User: The target is a bacterial phosphoribosyl-AMP cyclohydrolase, an enzyme of histidine biosynthesis, and the binder is a 74-residue minibinder.

Target sequence: MNSLPALNYDAQGLIPAVVQDAANGEVLMLGWMNAAALAHTLESGQVHFWSRRRRALWRKGETSGHTLEVVEVRVDCDADALLIRVRPAGPTCHTGNRTCFYRRLEDLAADPSVETGA

Starting binder: GSISSEEMIERFLAAIGDLPGEEARVKFREMLREYLQSDDPKVRARAQRIARFGDRILSVVREAAEQRRRAQQQ

Predicted structure:
Amino acid sequence: MNSLPALNYDAQGLIPAVVQDAANGEVLMLGWMNAAALAHTLESGQVHFWSRRRRALWRKGETSGHTLEVVEVRVDCDADALLIRVRPAGPTCHTGNRTCFYRRLEDLAADPSVETGA
Amino acid sequence: GSISSEEMIERFLAAIGDLPGEEARVKFREMLREYLQSDDPKVRARAQRIARFGDRILSVVREAAEQRRRAQQQ
């Protein structure tokens, strides 16, 4: 076996990418890439994702300036997910938080039942 | 306008996307050598990043071409 295994994109041509701060290991966000988005990410050194809704590539932080500079790309054992280690230029989440994973599940408001009568 | 790097990746896609594997590798390395010698430091930096991944980015570029062909045939 002299070649790298092929990446396993899903039925829609996408592969999930976990984005991690290379300096401290914090997971910053999860996004999806098609092969073109991955190619642009590798070439530019800036993380790009694919938007199915817009049918377009988008560079993370292109509007806000909070870009994600690629340090390293790792592939999971089944080659169906990526870990992209980055140097973030600022808060990654559009909410202003360093990470999009800033809430615990138990801290979300309970789904109020209709007619709870409390 | 979210795509500003279409020149280099799109040039690879156009030149090698439909070539057989060995011809694609030869063409890819030829194009990469030319970009590595560019007098534009931004072009050189992007070429150096591609060179770090070697044939690995070639396989990603070929998959991008295949995904485009599938989308056009649907």
């Amino acid at each position: 076996m002299n070649s790298l295994p092929a990446l396993n994109y899903d039925a829609q041509g996408l592969i999930p990418a976990v984005v991690q701060d290379a300096a401290n290991g914090e997971v910053l966000m999860l996004g999806w890439m098609n092969a073109a988005a991955l190619a642009h990410t590798l070439e530019s050194g800036q993380v790009h994702f694919w938007s199915r809704r817009r049918r377009a590539l988008w560079r993370k932080g292109e509007t806000s300036g909070h870009t994600l500079e690629v340090v390293e790309v790792r592939v999971d054992c089944d080659a169906d997910a990526l870990l992209i280690r980055v140097r973030p230029a600022g808060p990654t989440c559009h909410t202003g938080n360093r990470t999009c994973f800033y809430r615990r599940l138990e801290d979300l408001a309970a789904d109020p039942s209709v007619e709870t009568g409390a | 306008g979210s795509i500003s790097s279409e020149e280099m990746i799109e040039r690879f896609l156009a030149a090698i996307g439909d070539l057989p594997g060995e011809e694609a590798r030869v063409k890819f390395r030829e194009m990469l050598r030319e970009y590595l010698q560019s007098d534009d430091p931004k072009v050189r930096a992007r070429a150096q990043r591609i060179a770090r991944f070697g044939d690995r980015i070639l396989s990603v570029v070929r998959e991008a071409a295949e995904q485009r062909r599938r989308a056009q045939q649907q």

Where does the binder sit?

Advisor: It lies against the target helix carrying Ala35, Ala39, Leu42 and Glu43, and reaches the target's N-terminal loop around Leu4 and Tyr9. All structures and binding outcomes here are computer predictions, not measurements. Each candidate is compared with the working design, the best so far.

User: The binder's Ala64, in helix 4, rests on the target's Ala35 and Ala36. What does Ala64→Val do?

Advisor: The modelled interaction stays about the same. Valine touches the same residues, so its extra bulk seems to fit without adding anything. Alanine stays.

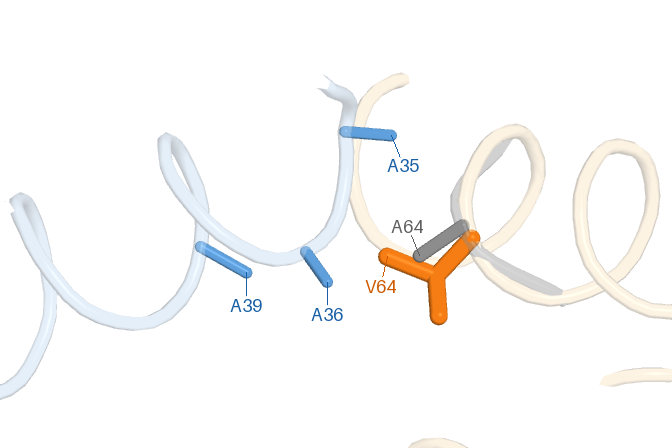
Ala64→Val, with the old side chain gray, the new one orange and target Ala35, Ala36 and Ala39 blue. Each close-up shows one of several predicted models, with close polar atoms joined by dashes; the text counts only contacts that most of the models share.

User: What about Ser2→Asn, in a binder loop with no steady target contact?

Advisor: There is no real change in predicted binding. Asparagine also finds no lasting partner, which probably explains why.

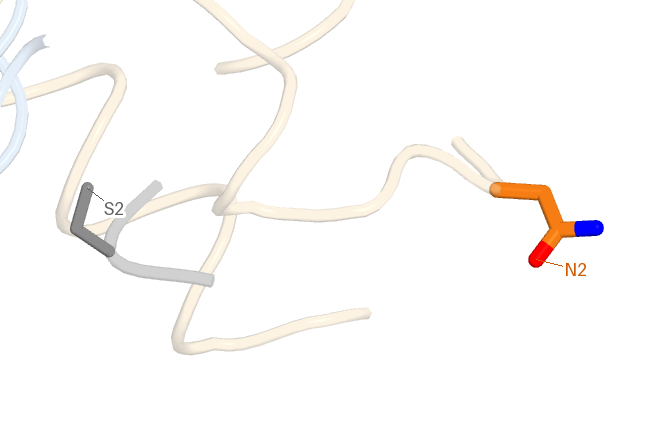
Ser2→Asn, with the old binder overlaid on the new pose and no target residue nearby.

User: Ser5, in binder helix 1, hydrogen-bonds to the target's Glu43. How does Ser5→His fare?

Advisor: The modelled interaction holds level. Histidine gives up the hydrogen bond, suggesting that it contributes little. The starting binder is still the working design.

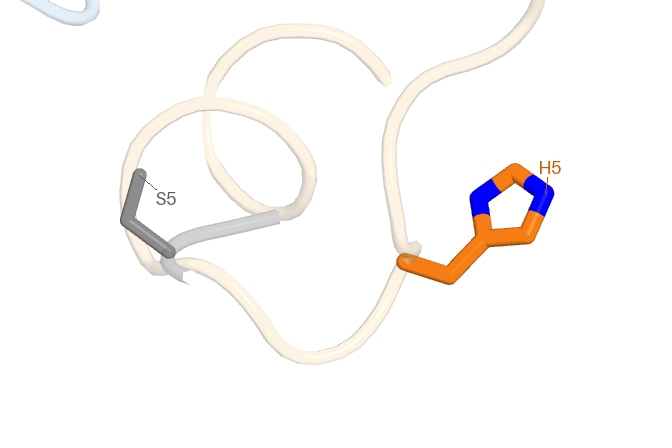
Ser5→His, with the old binder overlaid on the new pose and no target residue nearby.

User: Arg56, in binder helix 4, leans on the target's Leu4. What happens with Arg56→Met?

Advisor: The modelled interaction gets much stronger, and this candidate becomes the working design. Methionine settles against the target's Pro5 and Leu7. The binder's Asp55 also gains contact with target Leu4 and Pro5, and its Leu58 with Leu4. A flexible, uncharged side chain probably suits this nonpolar stretch of loop better than arginine does.

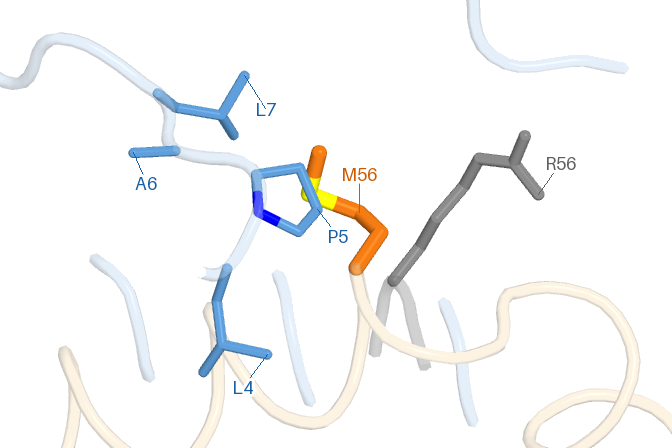
Arg56→Met beside target Leu4, Pro5, Ala6 and Leu7.

User: In the same helix, Ser59 touches the target's Leu4 and hydrogen-bonds to its backbone at Pro5. And Ser59→Trp?

Advisor: That makes the modelled interaction much weaker. Tryptophan only grazes Leu4, the hydrogen bond goes, and the binder's Asp55 and Met56 lose contacts with the loop. The large ring likely displaces a loop that serine lets lie close.

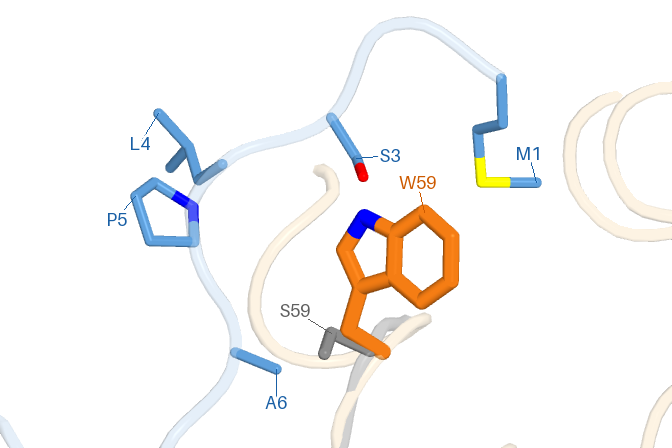
Ser59→Trp beside target Met1, Ser3, Leu4, Pro5 and Ala6.

User: Arg46, in binder helix 3, lies against the target's Glu43 and forms a salt bridge with it. What comes of Arg46→Asn?

Advisor: Predicted binding is essentially unchanged. Asparagine still touches Glu43, without the charge pairing. The salt bridge may be worth little because water competes for both partners.

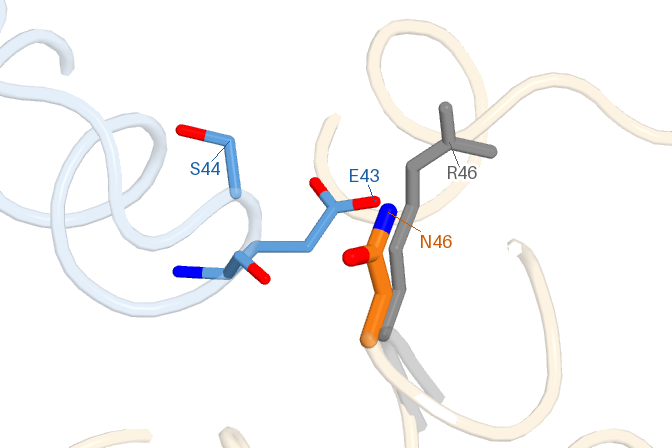
Arg46→Asn near target Glu43 and Ser44.

User: How about Glu63→Ala in helix 4, where the glutamate contacts the target's Tyr9 and Ala35?

Advisor: It leaves the modelled interaction about as strong as before. Alanine keeps the contact with Tyr9 and drops the one with Ala35, so neither the charge nor the longer reach appears essential.

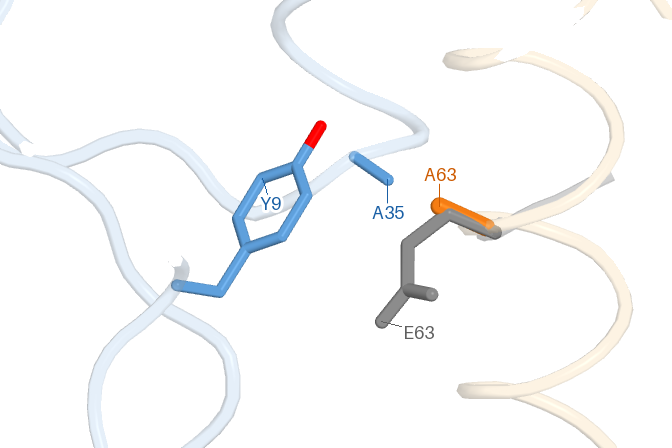
Glu63→Ala facing target Tyr9 and Ala35.

User: The binder's neighboring Arg62 only brushes the target's Leu4. What does Arg62→Glu do?

Advisor: The modelled interaction weakens sharply. This candidate cannot be placed reliably on the target, and so faint an original contact does not explain why. Reversing the charge might disturb the binder's own electrostatics, but that is a guess. Arginine stays.

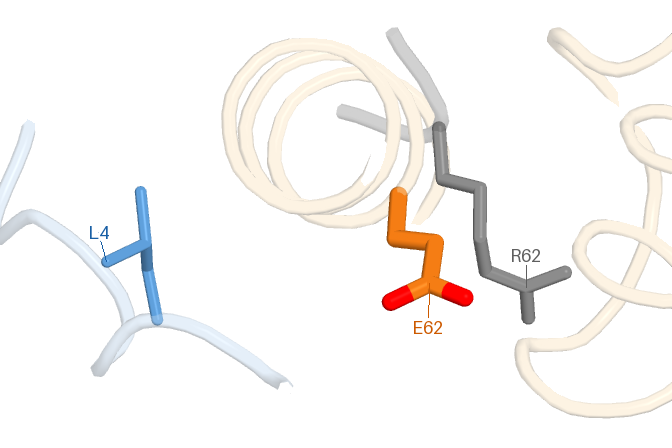
Arg62→Glu, shown with target Leu4.

User: Met8, in binder helix 1, sits against the target's Glu43. What follows from Met8→Arg?

Advisor: The predicted strength hardly moves. Arginine has no steady target contact, and the binder's Ile9 loses its contacts too. Meanwhile, binder Leu13, Arg52 and Phe53 pick up target Glu43, Val71 and Val73, respectively, so gains may offset losses. The mutation is not kept.

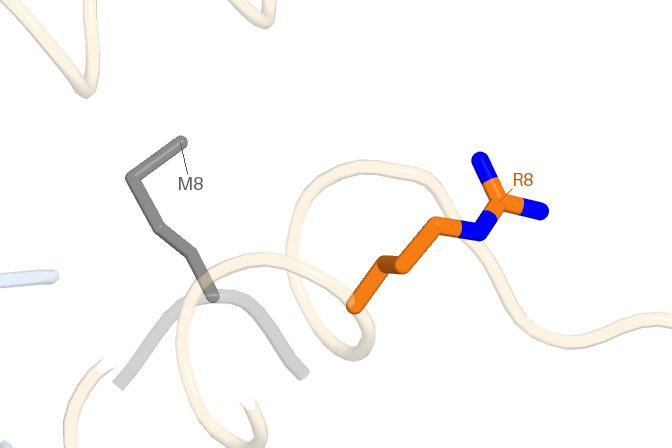
Met8→Arg, with the old binder overlaid on the new pose and no target residue nearby.

User: Back at the binder's Ala64, against target Ala35 and Ala36, what about Ala64→Gly?

Advisor: The modelled interaction becomes far weaker, with no dependable pose from which to read contacts. Glycine removes the methyl group and tends to loosen helices, and either could matter. Since valine is tolerated, the position seems to need at least a small side chain.

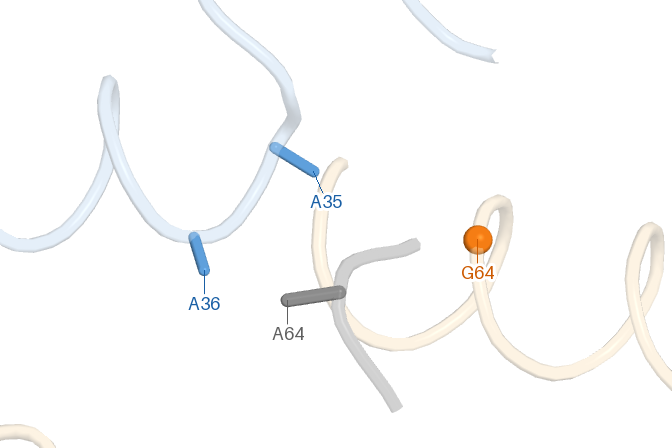
Ala64→Gly, with the variant overlaid on the earlier pose beside target Ala35 and Ala36.

User: Gly21, in binder helix 2, has no lasting contact with the target. How does Gly21→Glu turn out?

Advisor: A stronger modelled interaction results, and Glu21 joins Met56 in the working design. The glutamate lies against the target's Leu4, as the binder's Arg25 now does too. A side chain here probably gives the loop more surface to rest on, and may also steady helix 2.

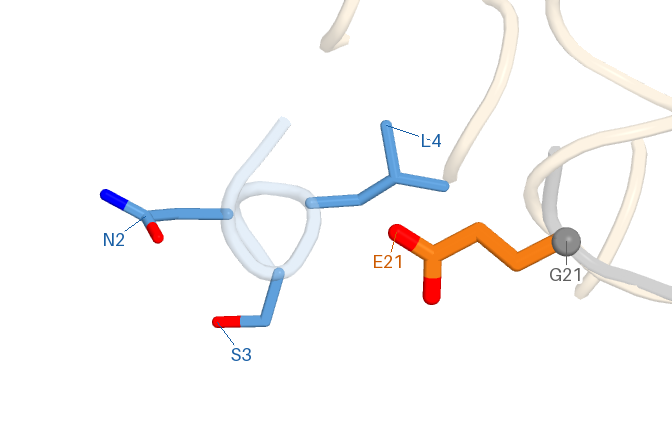
Gly21→Glu beside target Asn2, Ser3 and Leu4.

User: Gln67, in binder helix 4, touches the target's Gly13 and Ala35 and hydrogen-bonds to the backbone of both. What is the effect of Gln67→Phe?

Advisor: The modelled interaction is much weaker for it. Phenylalanine still touches Gly13, but its ring cannot replace the amide's hydrogen bonds. Those bonds likely anchor this end of the helix.

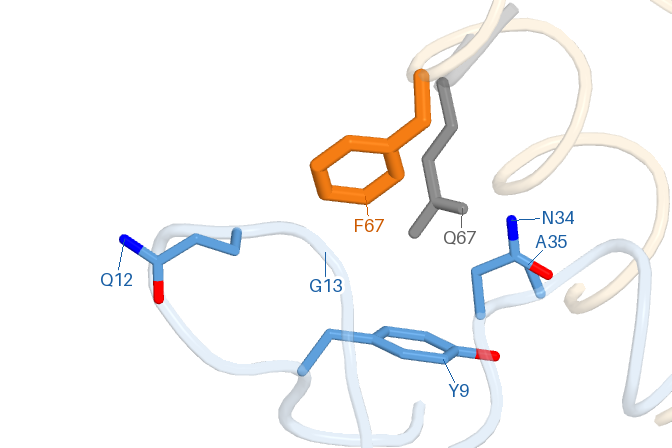
Gln67→Phe among target Tyr9, Gln12, Gly13, Asn34 and Ala35.

User: And Arg29→Trp in helix 2, where arginine just grazes the target's Met1?

Advisor: Predicted binding is much the same. Tryptophan makes no steady contact, and the binder's Arg25 slips off target Leu4. The position seems too peripheral for a large ring to help.

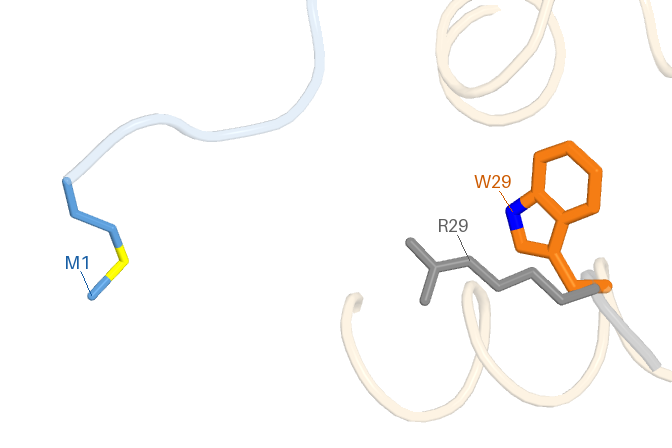
Arg29→Trp near target Met1.

User: Arg49, in binder helix 3, touches the target's Ser44 and hydrogen-bonds to its backbone at Glu43. What does Arg49→Phe give?

Advisor: The modelled interaction gets weaker. The ring finds target Leu42, Gly45 and Val70, but the hydrogen bond disappears, and the binder's Gln67 no longer nestles against target Gly13. The new nonpolar contacts apparently do not repay those losses.

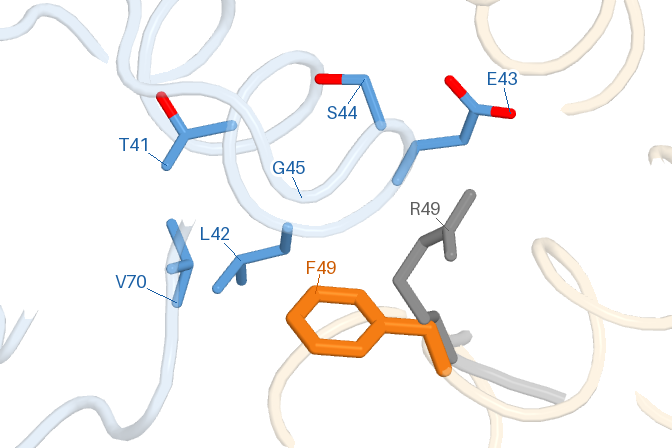
Arg49→Phe beside target Thr41 through Gly45, and Val70.

User: Ile57, in binder helix 4, rests on the target's Leu42. How about Ile57→Tyr?

Advisor: This strengthens the modelled interaction, and Tyr57 enters the working design. Tyrosine keeps the Leu42 contact, reaches target Ala39 and hydrogen-bonds to target Glu43. Elsewhere, binder Glu21 gains a hydrogen bond to the target's backbone at Leu4, and binder Phe53 meets target Val73. A ring tipped with a hydroxyl plausibly suits a nonpolar patch bordered by an acid.

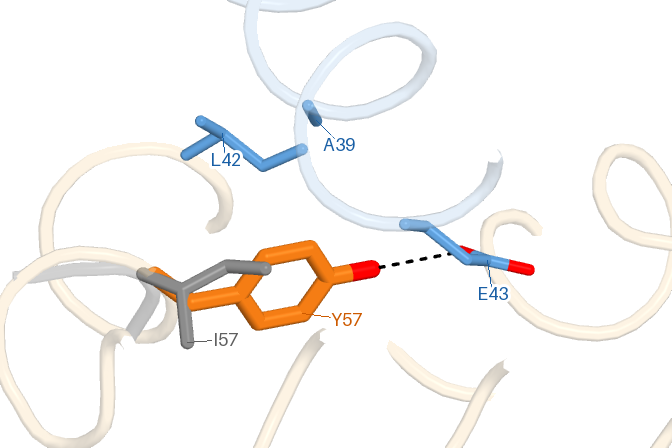
Ile57→Tyr facing target Ala39, Leu42 and Glu43.

User: One turn along, Val60 contacts the target's Ala35, Leu38 and Ala39. What happens with Val60→Ile?

Advisor: The modelled interaction neither gains nor loses appreciably. Isoleucine keeps those contacts and adds target Leu7, so valine, which stays, probably fills the space well enough.

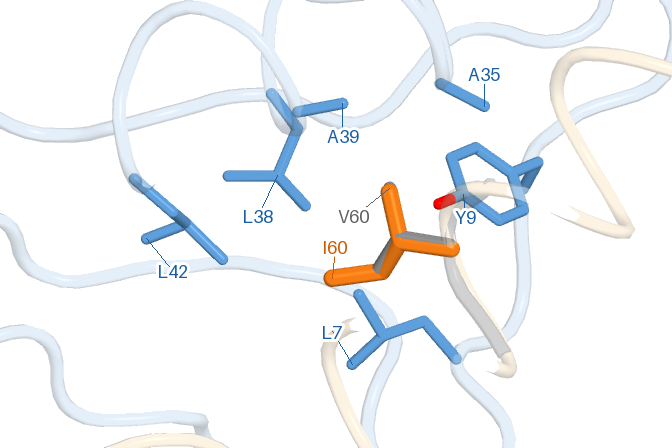
Val60→Ile among target Leu7, Tyr9, Ala35, Leu38, Ala39 and Leu42.

User: The binder's Glu21 now touches target Leu4 and hydrogen-bonds to its backbone. What about Glu21→Asp?

Advisor: Predicted binding stays level. Aspartate still touches Leu4 but loses the hydrogen bond, and binder Tyr57 trades its bond to target Glu43 for simple contact. This suggests that the gains at both positions owe more to packing than to those bonds. Glutamate is retained.

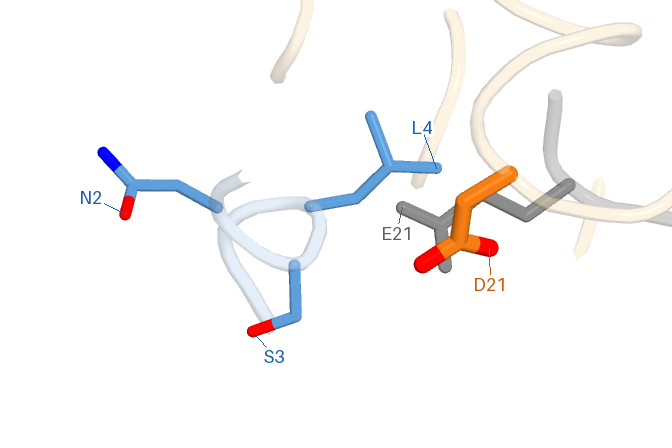
Glu21→Asp beside target Asn2, Ser3 and Leu4.

User: In the working design, Ser5 only skims the target's Glu43 and Ser44. What does Ser5→Lys do?

Advisor: It makes little difference to the modelled interaction. Lysine comes near the target's Arg59, another positive charge, with no evident cost. As with histidine, this edge position appears to matter little.

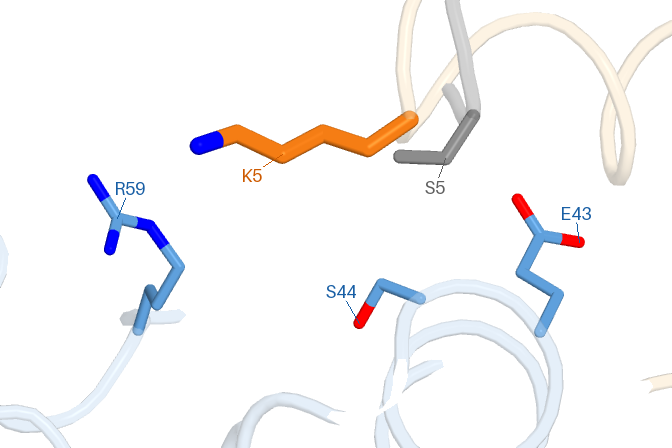
Ser5→Lys near target Glu43, Ser44 and Arg59.

User: Which candidate ranks highest overall?

Advisor: The one combining Arg56→Met, Gly21→Glu and Ile57→Tyr, whose modelled interaction is far stronger than the starting binder's.

Its sequence: GSISSEEMIERFLAAIGDLPEEEARVKFREMLREYLQSDDPKVRARAQRIARFGDMYLSVVREAAEQRRRAQQQ

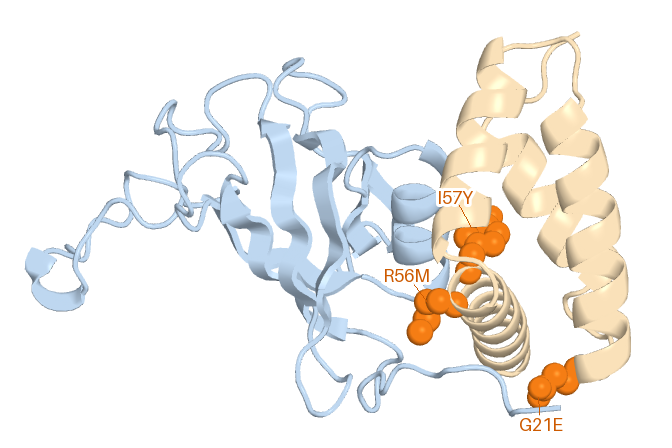
The whole final complex, with the target pale blue, the binder pale orange and side chains that differ from the start as orange spheres.

User: So what does this target want from a binder?

Advisor: The predictions favor a close fit to both its N-terminal loop and its helix. Against the target's Leu4, Pro5 and Leu7, they favor a flexible nonpolar side chain at binder position 56, a small hydrogen-bonding one at 59, and glutamate or aspartate over glycine at 21.

Along the target helix, they favor tyrosine at binder position 57, valine or isoleucine at 60, and alanine or valine at 64. On either side, the binder's Arg49 and Gln67 supply polar groups that reach the target's backbone. Binder positions 2, 5, 8, 29, 46 and 63 tolerate the mutations tried, without predicted benefit.

The predictions argue against phenylalanine at binder positions 49 and 67 and tryptophan at 59, each of which removes hydrogen bonding to the target's backbone. They also disfavor glycine at 64 and glutamate in place of Arg62, however little that arginine touches the target.